# Editing a minibinder against a nuclease-associated modular DNA-binding 1 domain-containing protein

The starting design is a 63-residue, three-helix minibinder lying against a largely helical surface of its target, a nuclease-associated modular DNA-binding 1 domain-containing protein from unclassified Mycoplasmatota. All structures and binding effects here come from computation rather than measurement.

Target sequence (possibly one domain of the protein): MKKITEYITITELAPLLNVSRPTLYKYMLDYEAGEVRNIKYELIIIFDYITKEATNKVDIINFINKQKEGEDSALFRKVKKLLKEDKKFKELITHLLKSYEDYEPLLLELKKGQ

Starting design: SINPDGLSDEELAEPVMAAIRAYREVLSLPPSASGAQKRYVRRAMRSPSARLLRRIIRKIERN

Structure prediction before any mutation:
């Protein structure tokens, strides 16, 4: 089995997985030691792909993006179901949207500083 | 901000997904961000809106 970092660095991988570099490093150490009980199953699938199947960085990126698209679709379906079936959830969403400050302007400001 | 009154369940779901995606992007702050930008993001993530969004995400994950 290859090391997780054979084709991709921690600096590149952490943003793809939406985790901090220290957190990713901890997960990588746990995975390589066989201590997977505190690692989400979705991340184990990605580590398995990287160490067992991947042959280059582009394939790793594409695999992760495909997993994210599947998760987003499932998440969207759950949100629609809860809005329809759970009055308290709908109340929470309504409260959020009335008071929500959009993070998009913050992201644009951070990117301008690059 | 978005006015949720009069929106269908389908129409409400999209702004929620946009907020979740933006929240996740903020968590992925690039290494090149300045110390001031990082401090600002950490403060924003402790806001009432961010706490409410985390409650919503956890509820979705439980179901």
């Amino acid at each position: 089995m290859k090391k997780i970092t054979e084709y991709i660095t921690i600096t590149e991988l952490a943003p793809l997985l939406n985790v901090s570099r220290p957190t990713l490093y901890k997960y990588m150490l746990d995975y390589e030691a066989g201590e997977v009980r505190n690692i989400k199953y979705e991340l184990i699938i990605i580590f398995d792909y990287i160490t067992k199947e991947a042959t280059n960085k582009v394939d790793i990126i594409n695999f992760i993006n495909k997993q994210k698209e599947g998760e987003d679709s499932a998440l969207f379906r759950k949100v629609k179901k809860l809005l329809k079936e759970d009055k308290k959830f709908k109340e929470l969403i309504t409260h959020l949207l009335k008071s929500y400050e959009d993070y998009e302007p913050l992201l644009l400001e951070l990117k301008k500083g690059q | 901000s978005i006015n949720p009154d009069g929106l269908s369940d389908e129409e409400l779901a999209e702004p929620v997904m946009a907020a979740i995606r933006a929240y996740r992007e903020v968590l992925s702050l690039p290494p090149s961000a300045s110390g001031a930008q990082k401090r600002y993001v950490r403060r924003a993530m402790r806001s009432p809106s961010a706490r409410l969004l985390r409650r919503i995400i956890r509820k979705i994950e439980r179901n």

The binder's first helix runs across target F76, V79, I93 and L97 and on toward Y103 and L110. Its short second helix touches target L106, and its third lies against target L82, F89, L92 and L96. Salt bridges flank these hydrophobic contacts, including one from binder D5 to target K98.

Every edit is to the binder, and each trial is compared with the parent sequence, the best design up to that point.

## Trial 1: A19→R

A19→R ranks higher and becomes the parent sequence. The alanine, in the first helix, rests against target Y100. Arginine instead packs on target L97 and hydrogen-bonds to the backbone of L96. It probably suits this spot because its long aliphatic stem can cover a leucine while its tip reaches a backbone carbonyl.

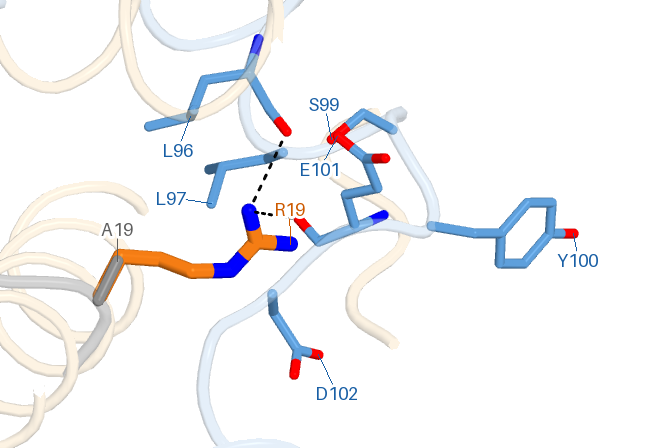
A19→R, with the old side chain in gray, the new one in orange and target residues including L96, L97 and Y100 in blue. Throughout, dashed lines are the polar contacts of just the one model drawn; the text follows the consensus of the predictions, so the two can differ.

## Trial 2: I60→V

I60→V leaves the ranking about level, so isoleucine stays. This third-helix residue sits among target L75, K78, V79, L82 and F89, and valine reaches the same neighbors. The patch apparently accepts a branched hydrophobe one carbon smaller.

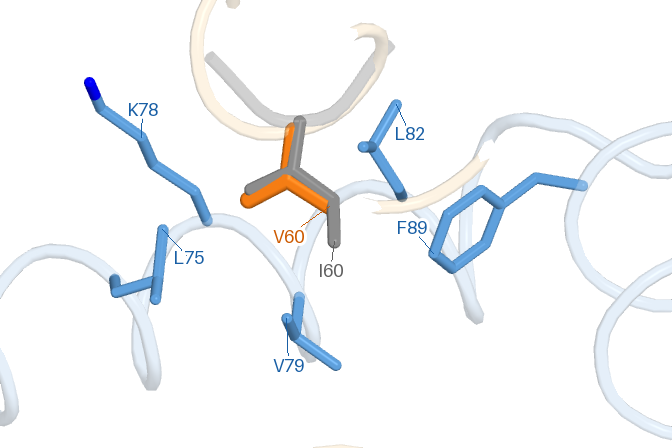
I60→V with target L75, K78, V79, L82 and F89.

## Trial 3: L52→Y

The predicted effect of L52→Y is neutral, and the parent sequence is unchanged. Tyrosine keeps this third-helix leucine's contacts with target L92, H95 and L96, adding packing on Y100 and a hydrogen bond to the L92 backbone. Contacts with target K90 and L82 disappear elsewhere, perhaps cancelling the gain.

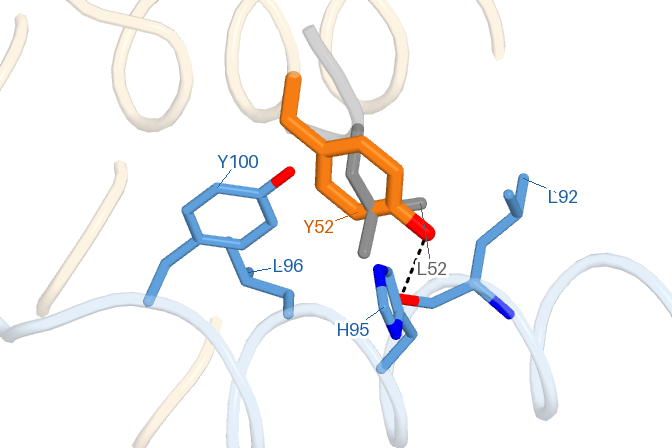
L52→Y with target L92, H95, L96 and Y100.

## Trial 4: I60→Y

With I60→Y the design is far less likely to bind, by the model, and the edit is dropped. It cannot be placed reliably on the target. Since valine is tolerated here, the likely trouble is fitting a large, polar-tipped ring into the space between target V79, L82 and F89.

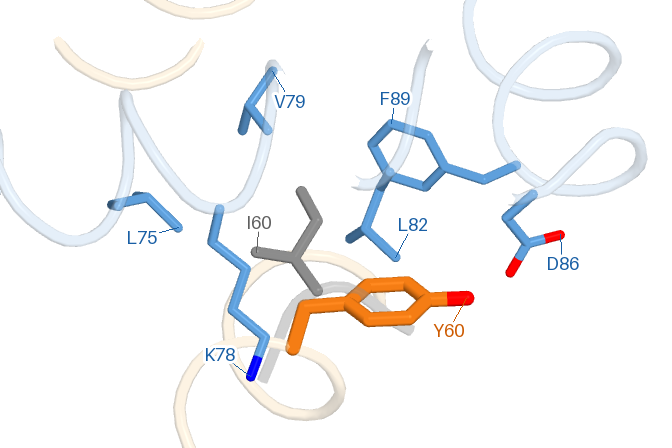
I60→Y with target L75, V79, L82, F89 and their neighbors.

## Trial 5: V26→Y

V26→Y ranks lower and is discarded. Valine, in the first helix, touches both target L106 and L107, whereas tyrosine reaches only L107. Nearby, binder Y23, L29 and P30 lose their contacts with target Y103, L110 and Q114, suggesting that the larger ring props this end of the helix away.

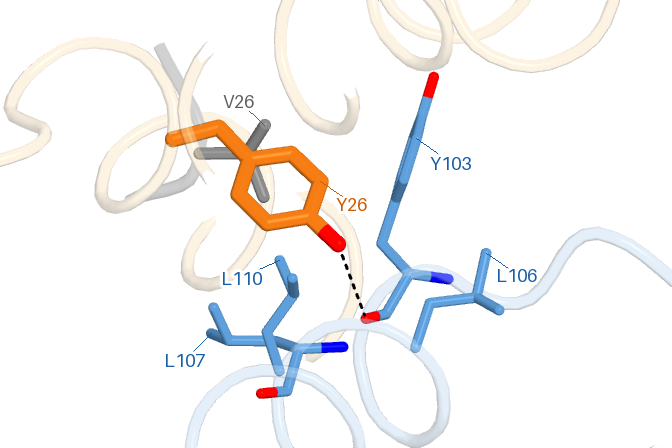
V26→Y with target Y103, L106, L107 and L110.

## Trial 6: D5→E/E25→A/Q37→I

For D5→E/E25→A/Q37→I the predicted effect is negative, and none of the edits is kept. Binder E5 preserves the loop's salt bridge to target K98, but A25 gives up glutamate's packing on target L107. In the second helix, isoleucine only grazes target E109, where glutamine hydrogen-bonds to the backbone while also touching L110. Either loss could matter.

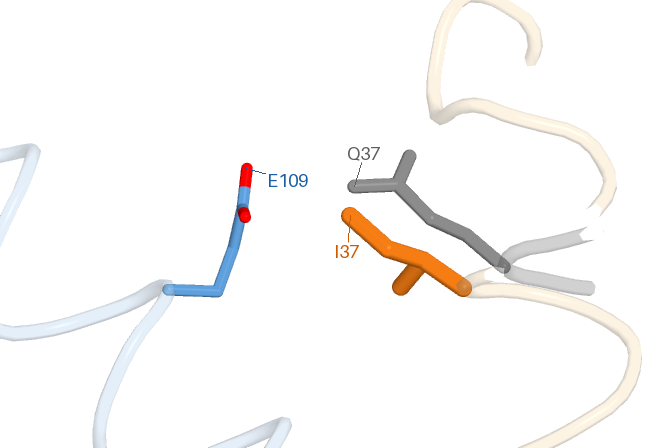
Q37→I near target E109, with the old binder laid onto the new pose.

## Trial 7: M17→Y/R19→L/E25→V

M17→Y/R19→L/E25→V ranks far lower and is set aside. No dependable binding pose emerges. These first-helix edits replace a flexible methionine on target L75 and F76, the arginine bonded to the target L96 backbone, and the glutamate on target L107. Leucine cannot supply arginine's hydrogen bond, though the damage cannot be assigned to one edit.

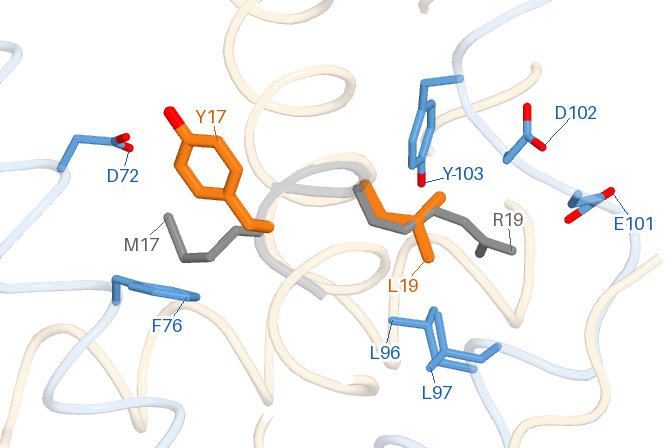
R19→L and M17→Y near target F76, L96 and L97, with the variant laid onto the earlier design's pose.

## Trial 8: I60→K

By the model, I60→K makes binding far less likely, so isoleucine remains. The binder's placement becomes uncertain. Lysine would bring a charge among target L75, V79, L82 and F89, close to the like charge of K78. Together with the valine and tyrosine results, this points to a site for compact, nonpolar side chains.

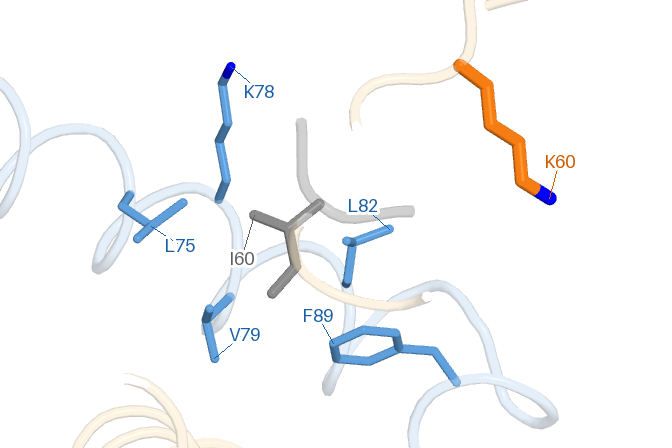
I60→K near target L75, K78, V79, L82 and F89, with the variant laid onto the earlier design's pose.

## Trial 9: L12→F/I56→P/I60→M

The predicted effect of L12→F/I56→P/I60→M is strongly negative, and the parent sequence stands. There is no trustworthy pose to inspect. In the parent sequence, binder L12 touches target L83, while I56 covers target F89, L92, I93 and L96, beside the patch that I60 fills. Proline within the third helix is a natural suspect, but the other edits may contribute.

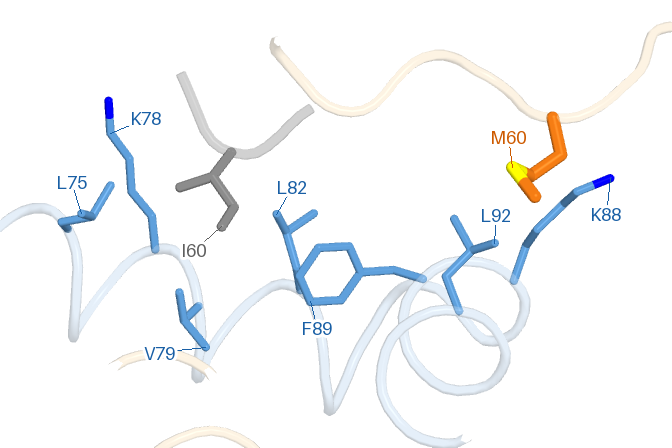
I60→M near target V79, L82 and F89, with the variant laid onto the earlier design's pose.

## Trial 10: A50→H

A50→H ranks lower and is not retained. The backbone of this third-helix alanine hydrogen-bonds to target Y103. With histidine that bond is gone and the tyrosine is only brushed, so the ring seems to offer nothing in exchange.

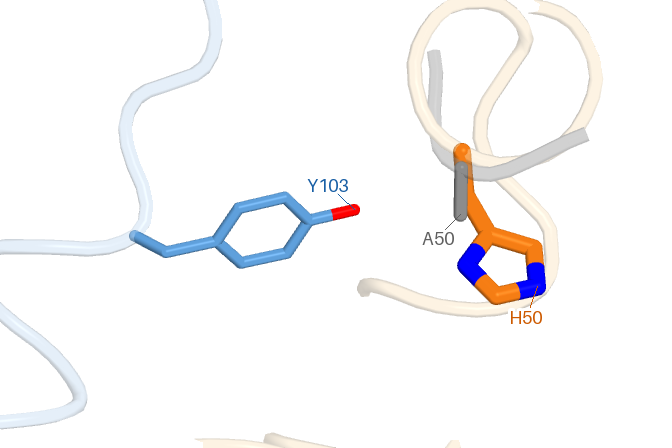
A50→H beside target Y103.

## Trial 11: Y23→R

Y23→R is more likely to bind, by the model, and joins R19 in the parent sequence. The local contacts do not explain this: tyrosine packs against target Y103, which arginine hardly reaches. A small resettling of the first helix may be responsible, as binder M17 gains target D72, R19 bonds to the target S99 backbone, and P30 moves from target Q114 to L110.

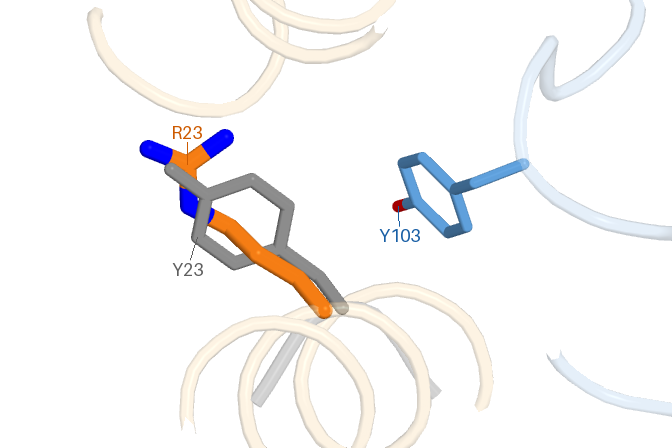
Y23→R beside target Y103.

## Trial 12: A50→K

A50→K makes no real difference to the ranking and is not adopted here. Alanine has no persistent target contact in the current parent sequence. Lysine lies along target Y103 and forms a salt bridge with E101, but binder R19 loses a bond to the target L97 backbone. The new charge pair, perhaps weakened by solvent exposure, brings no net predicted benefit.

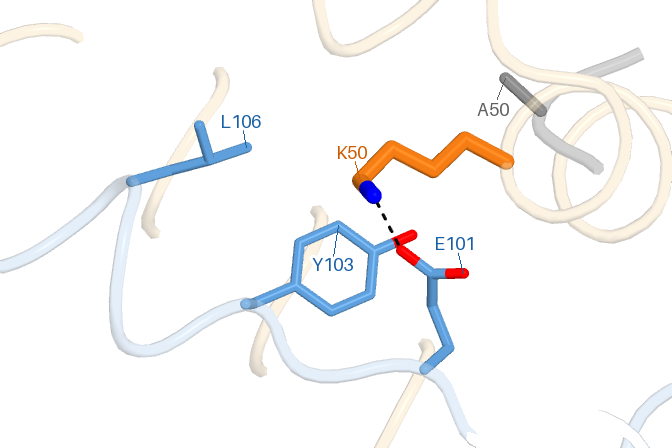
A50→K with target E101, Y103 and L106.

## Trial 13: R19→L/S47→A/L53→R

R19→L/S47→A/L53→R has a large negative predicted effect and is rejected. The binder shifts on the target. Binder L19 touches target L96 and Y103 but forfeits arginine's backbone bonds to L96, L97 and S99 and its salt bridge to E101. In the binder's loop, A47 loses serine's hydrogen bond to target D102, while R53 trades leucine's packing on target L96 for a bond to Y103. Plausibly, polar and nonpolar groups are both now misplaced.

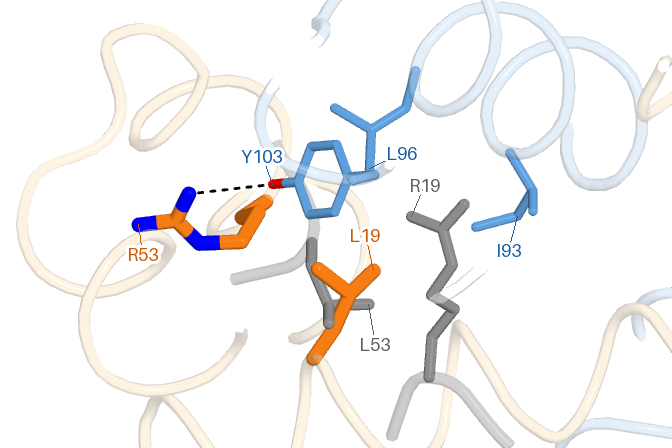
R19→L and L53→R near target I93, L96 and Y103, with the old binder laid onto the new pose.

## Trial 14: R19→Y/L52→N/R55→V

R19→Y/L52→N/R55→V falls far below the parent sequence in rank and goes no further. Its position on the target is unresolved. The edits remove binder R19's hydrogen-bond network and put a polar group where L52 covers target H95 and L96; binder R55 only skims target L92. Every replacement of R19 has fared badly, though always alongside other edits.

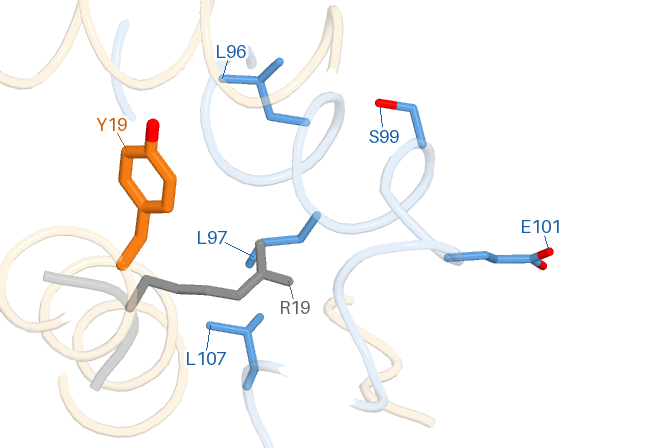
R19→Y with target L96, L97, S99 and E101.

## Trial 15: V16→L/P30→L/N63→D

The predicted effect of V16→L/P30→L/N63→D is positive, and all three enter the parent sequence. Binder L16 keeps valine's partners, target V79 and I93, and may fill the space more fully. Binder L30 loses proline's contact with target L110, which V26 picks up. At the binder's C-terminus, D63 still touches target L82, and its backbone now bonds to K78. No single edit can be credited.

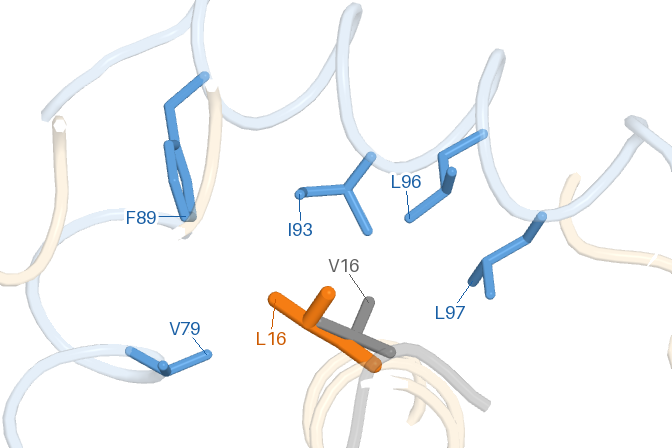
V16→L with target V79, F89, I93, L96 and L97.

## Trial 16: D5→W/L29→V/A50→Y

D5→W/L29→V/A50→Y is much less likely to bind, by the model, and is abandoned. Tryptophan gives up the salt bridge to target K98 without finding another partner, and neighboring binder P4 loses target L97. Binder V29 still touches target L110, while Y50 adds target E101 and L106 to alanine's contacts with D102 and Y103. That extra packing may be outweighed by a loosened N-terminal loop.

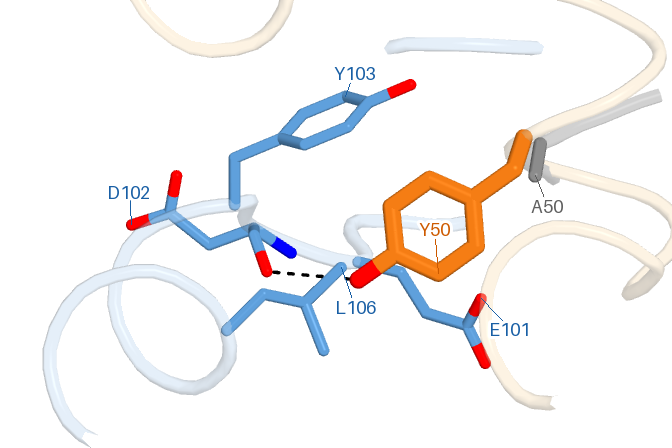
A50→Y with target E101, D102, Y103 and L106.

## Trial 17: S28→T/S32→Q/L52→F

S28→T/S32→Q/L52→F ranks lower, leaving the parent sequence as it is. At the end of the first helix, T28 touches target P15, and Q32 exchanges serine's contact with target E12 for a bond to the T11 backbone. Binder F52 adds target L92 and Y100, while R19's backbone bonds move from target L96 and S99 to E101. That rearrangement could be costly, but tyrosine at position 52 was tolerated, so the ring alone is not an obvious cause.

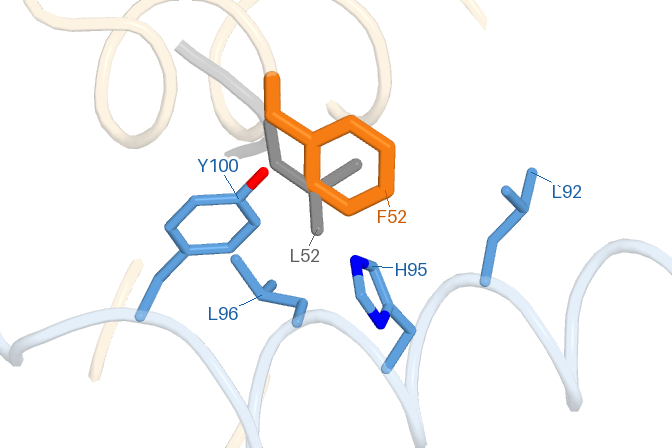
L52→F with target L92, H95, L96 and Y100.

## Trial 18: E25→H/L29→F/A50→K

With E25→H/L29→F/A50→K the design ranks higher, and this becomes the parent sequence. Binder H25 keeps target L107, touches N65 and hydrogen-bonds to N62. Where leucine touches only target L110, F29 also reaches V58, I61, L107 and K111, spanning two target helices. Binder K50 again pairs with target E101. Since that edit alone was neutral earlier, the first-helix pair is the likelier source of the gain.

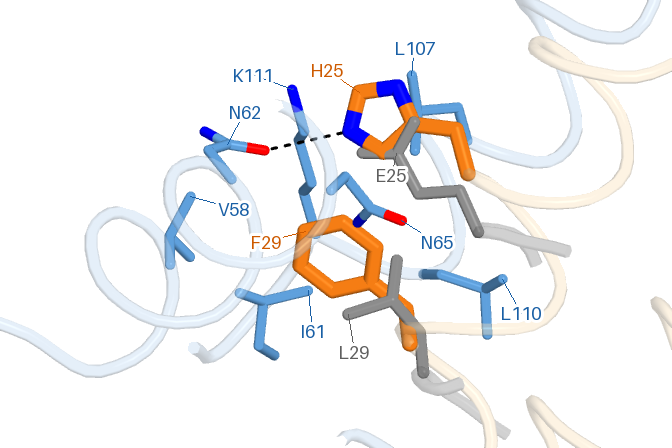
L29→F and E25→H with target V58, I61, N62, N65, L107, L110 and K111.

## Trial 19: D5→E/A18→R/A22→G

D5→E/A18→R/A22→G has essentially no predicted effect and is not carried forward. This time binder E5 does not hold the salt bridge to target K98. Position 18 makes no lasting target contact as alanine or arginine, and G22 retains little of alanine's packing on target Y103. These contacts appear dispensable in this setting.

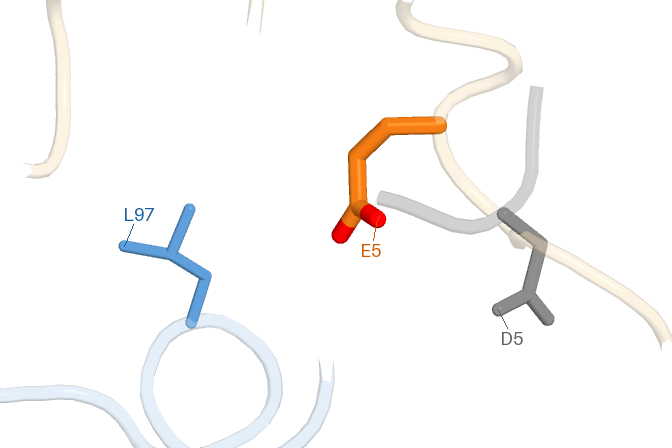
D5→E near target L97, with the old binder laid onto the new pose.

## The final design and what the target wants

The best design is that of trial 18, carrying V16→L/A19→R/Y23→R/E25→H/L29→F/P30→L/A50→K/N63→D. It ranks far higher than the start, and its interface is predicted with confidence.

Final design: SINPDGLSDEELAEPLMARIRARRHVLSFLPSASGAQKRYVRRAMRSPSKRLLRRIIRKIERD

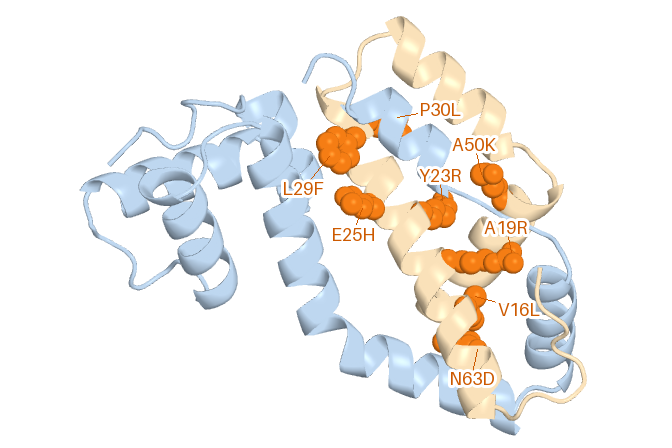
The whole final complex, with the target pale blue, the binder pale orange and side chains that differ from the start as orange spheres.

The predictions favor an aliphatic core, with binder L16, I56 and I60 covering target V79, L82, F89, I93 and L96. Position 60 is the best tested: isoleucine or valine fits, while tyrosine and lysine do not. Binder position 26 likewise does better with valine than tyrosine against target L106 and L107.

They also favor arginine at binder position 19, bonding to the target backbone around L96 and S99, and arginine over tyrosine at 23, for less clear reasons. Farther along, binder H25 and F29 are favored as a pair, one offering a hydrogen bond to target N62 and the other a ring between target I61 and L110.

Extra contacts at binder positions 50 and 52 bring no predicted gain on their own. Avoid histidine at 50 and large rings or charge where the compact hydrophobes sit. On the weaker evidence of combined edits, also avoid replacing R19, putting proline in the third helix, or making binder L52 and L53 polar where they cover target L96.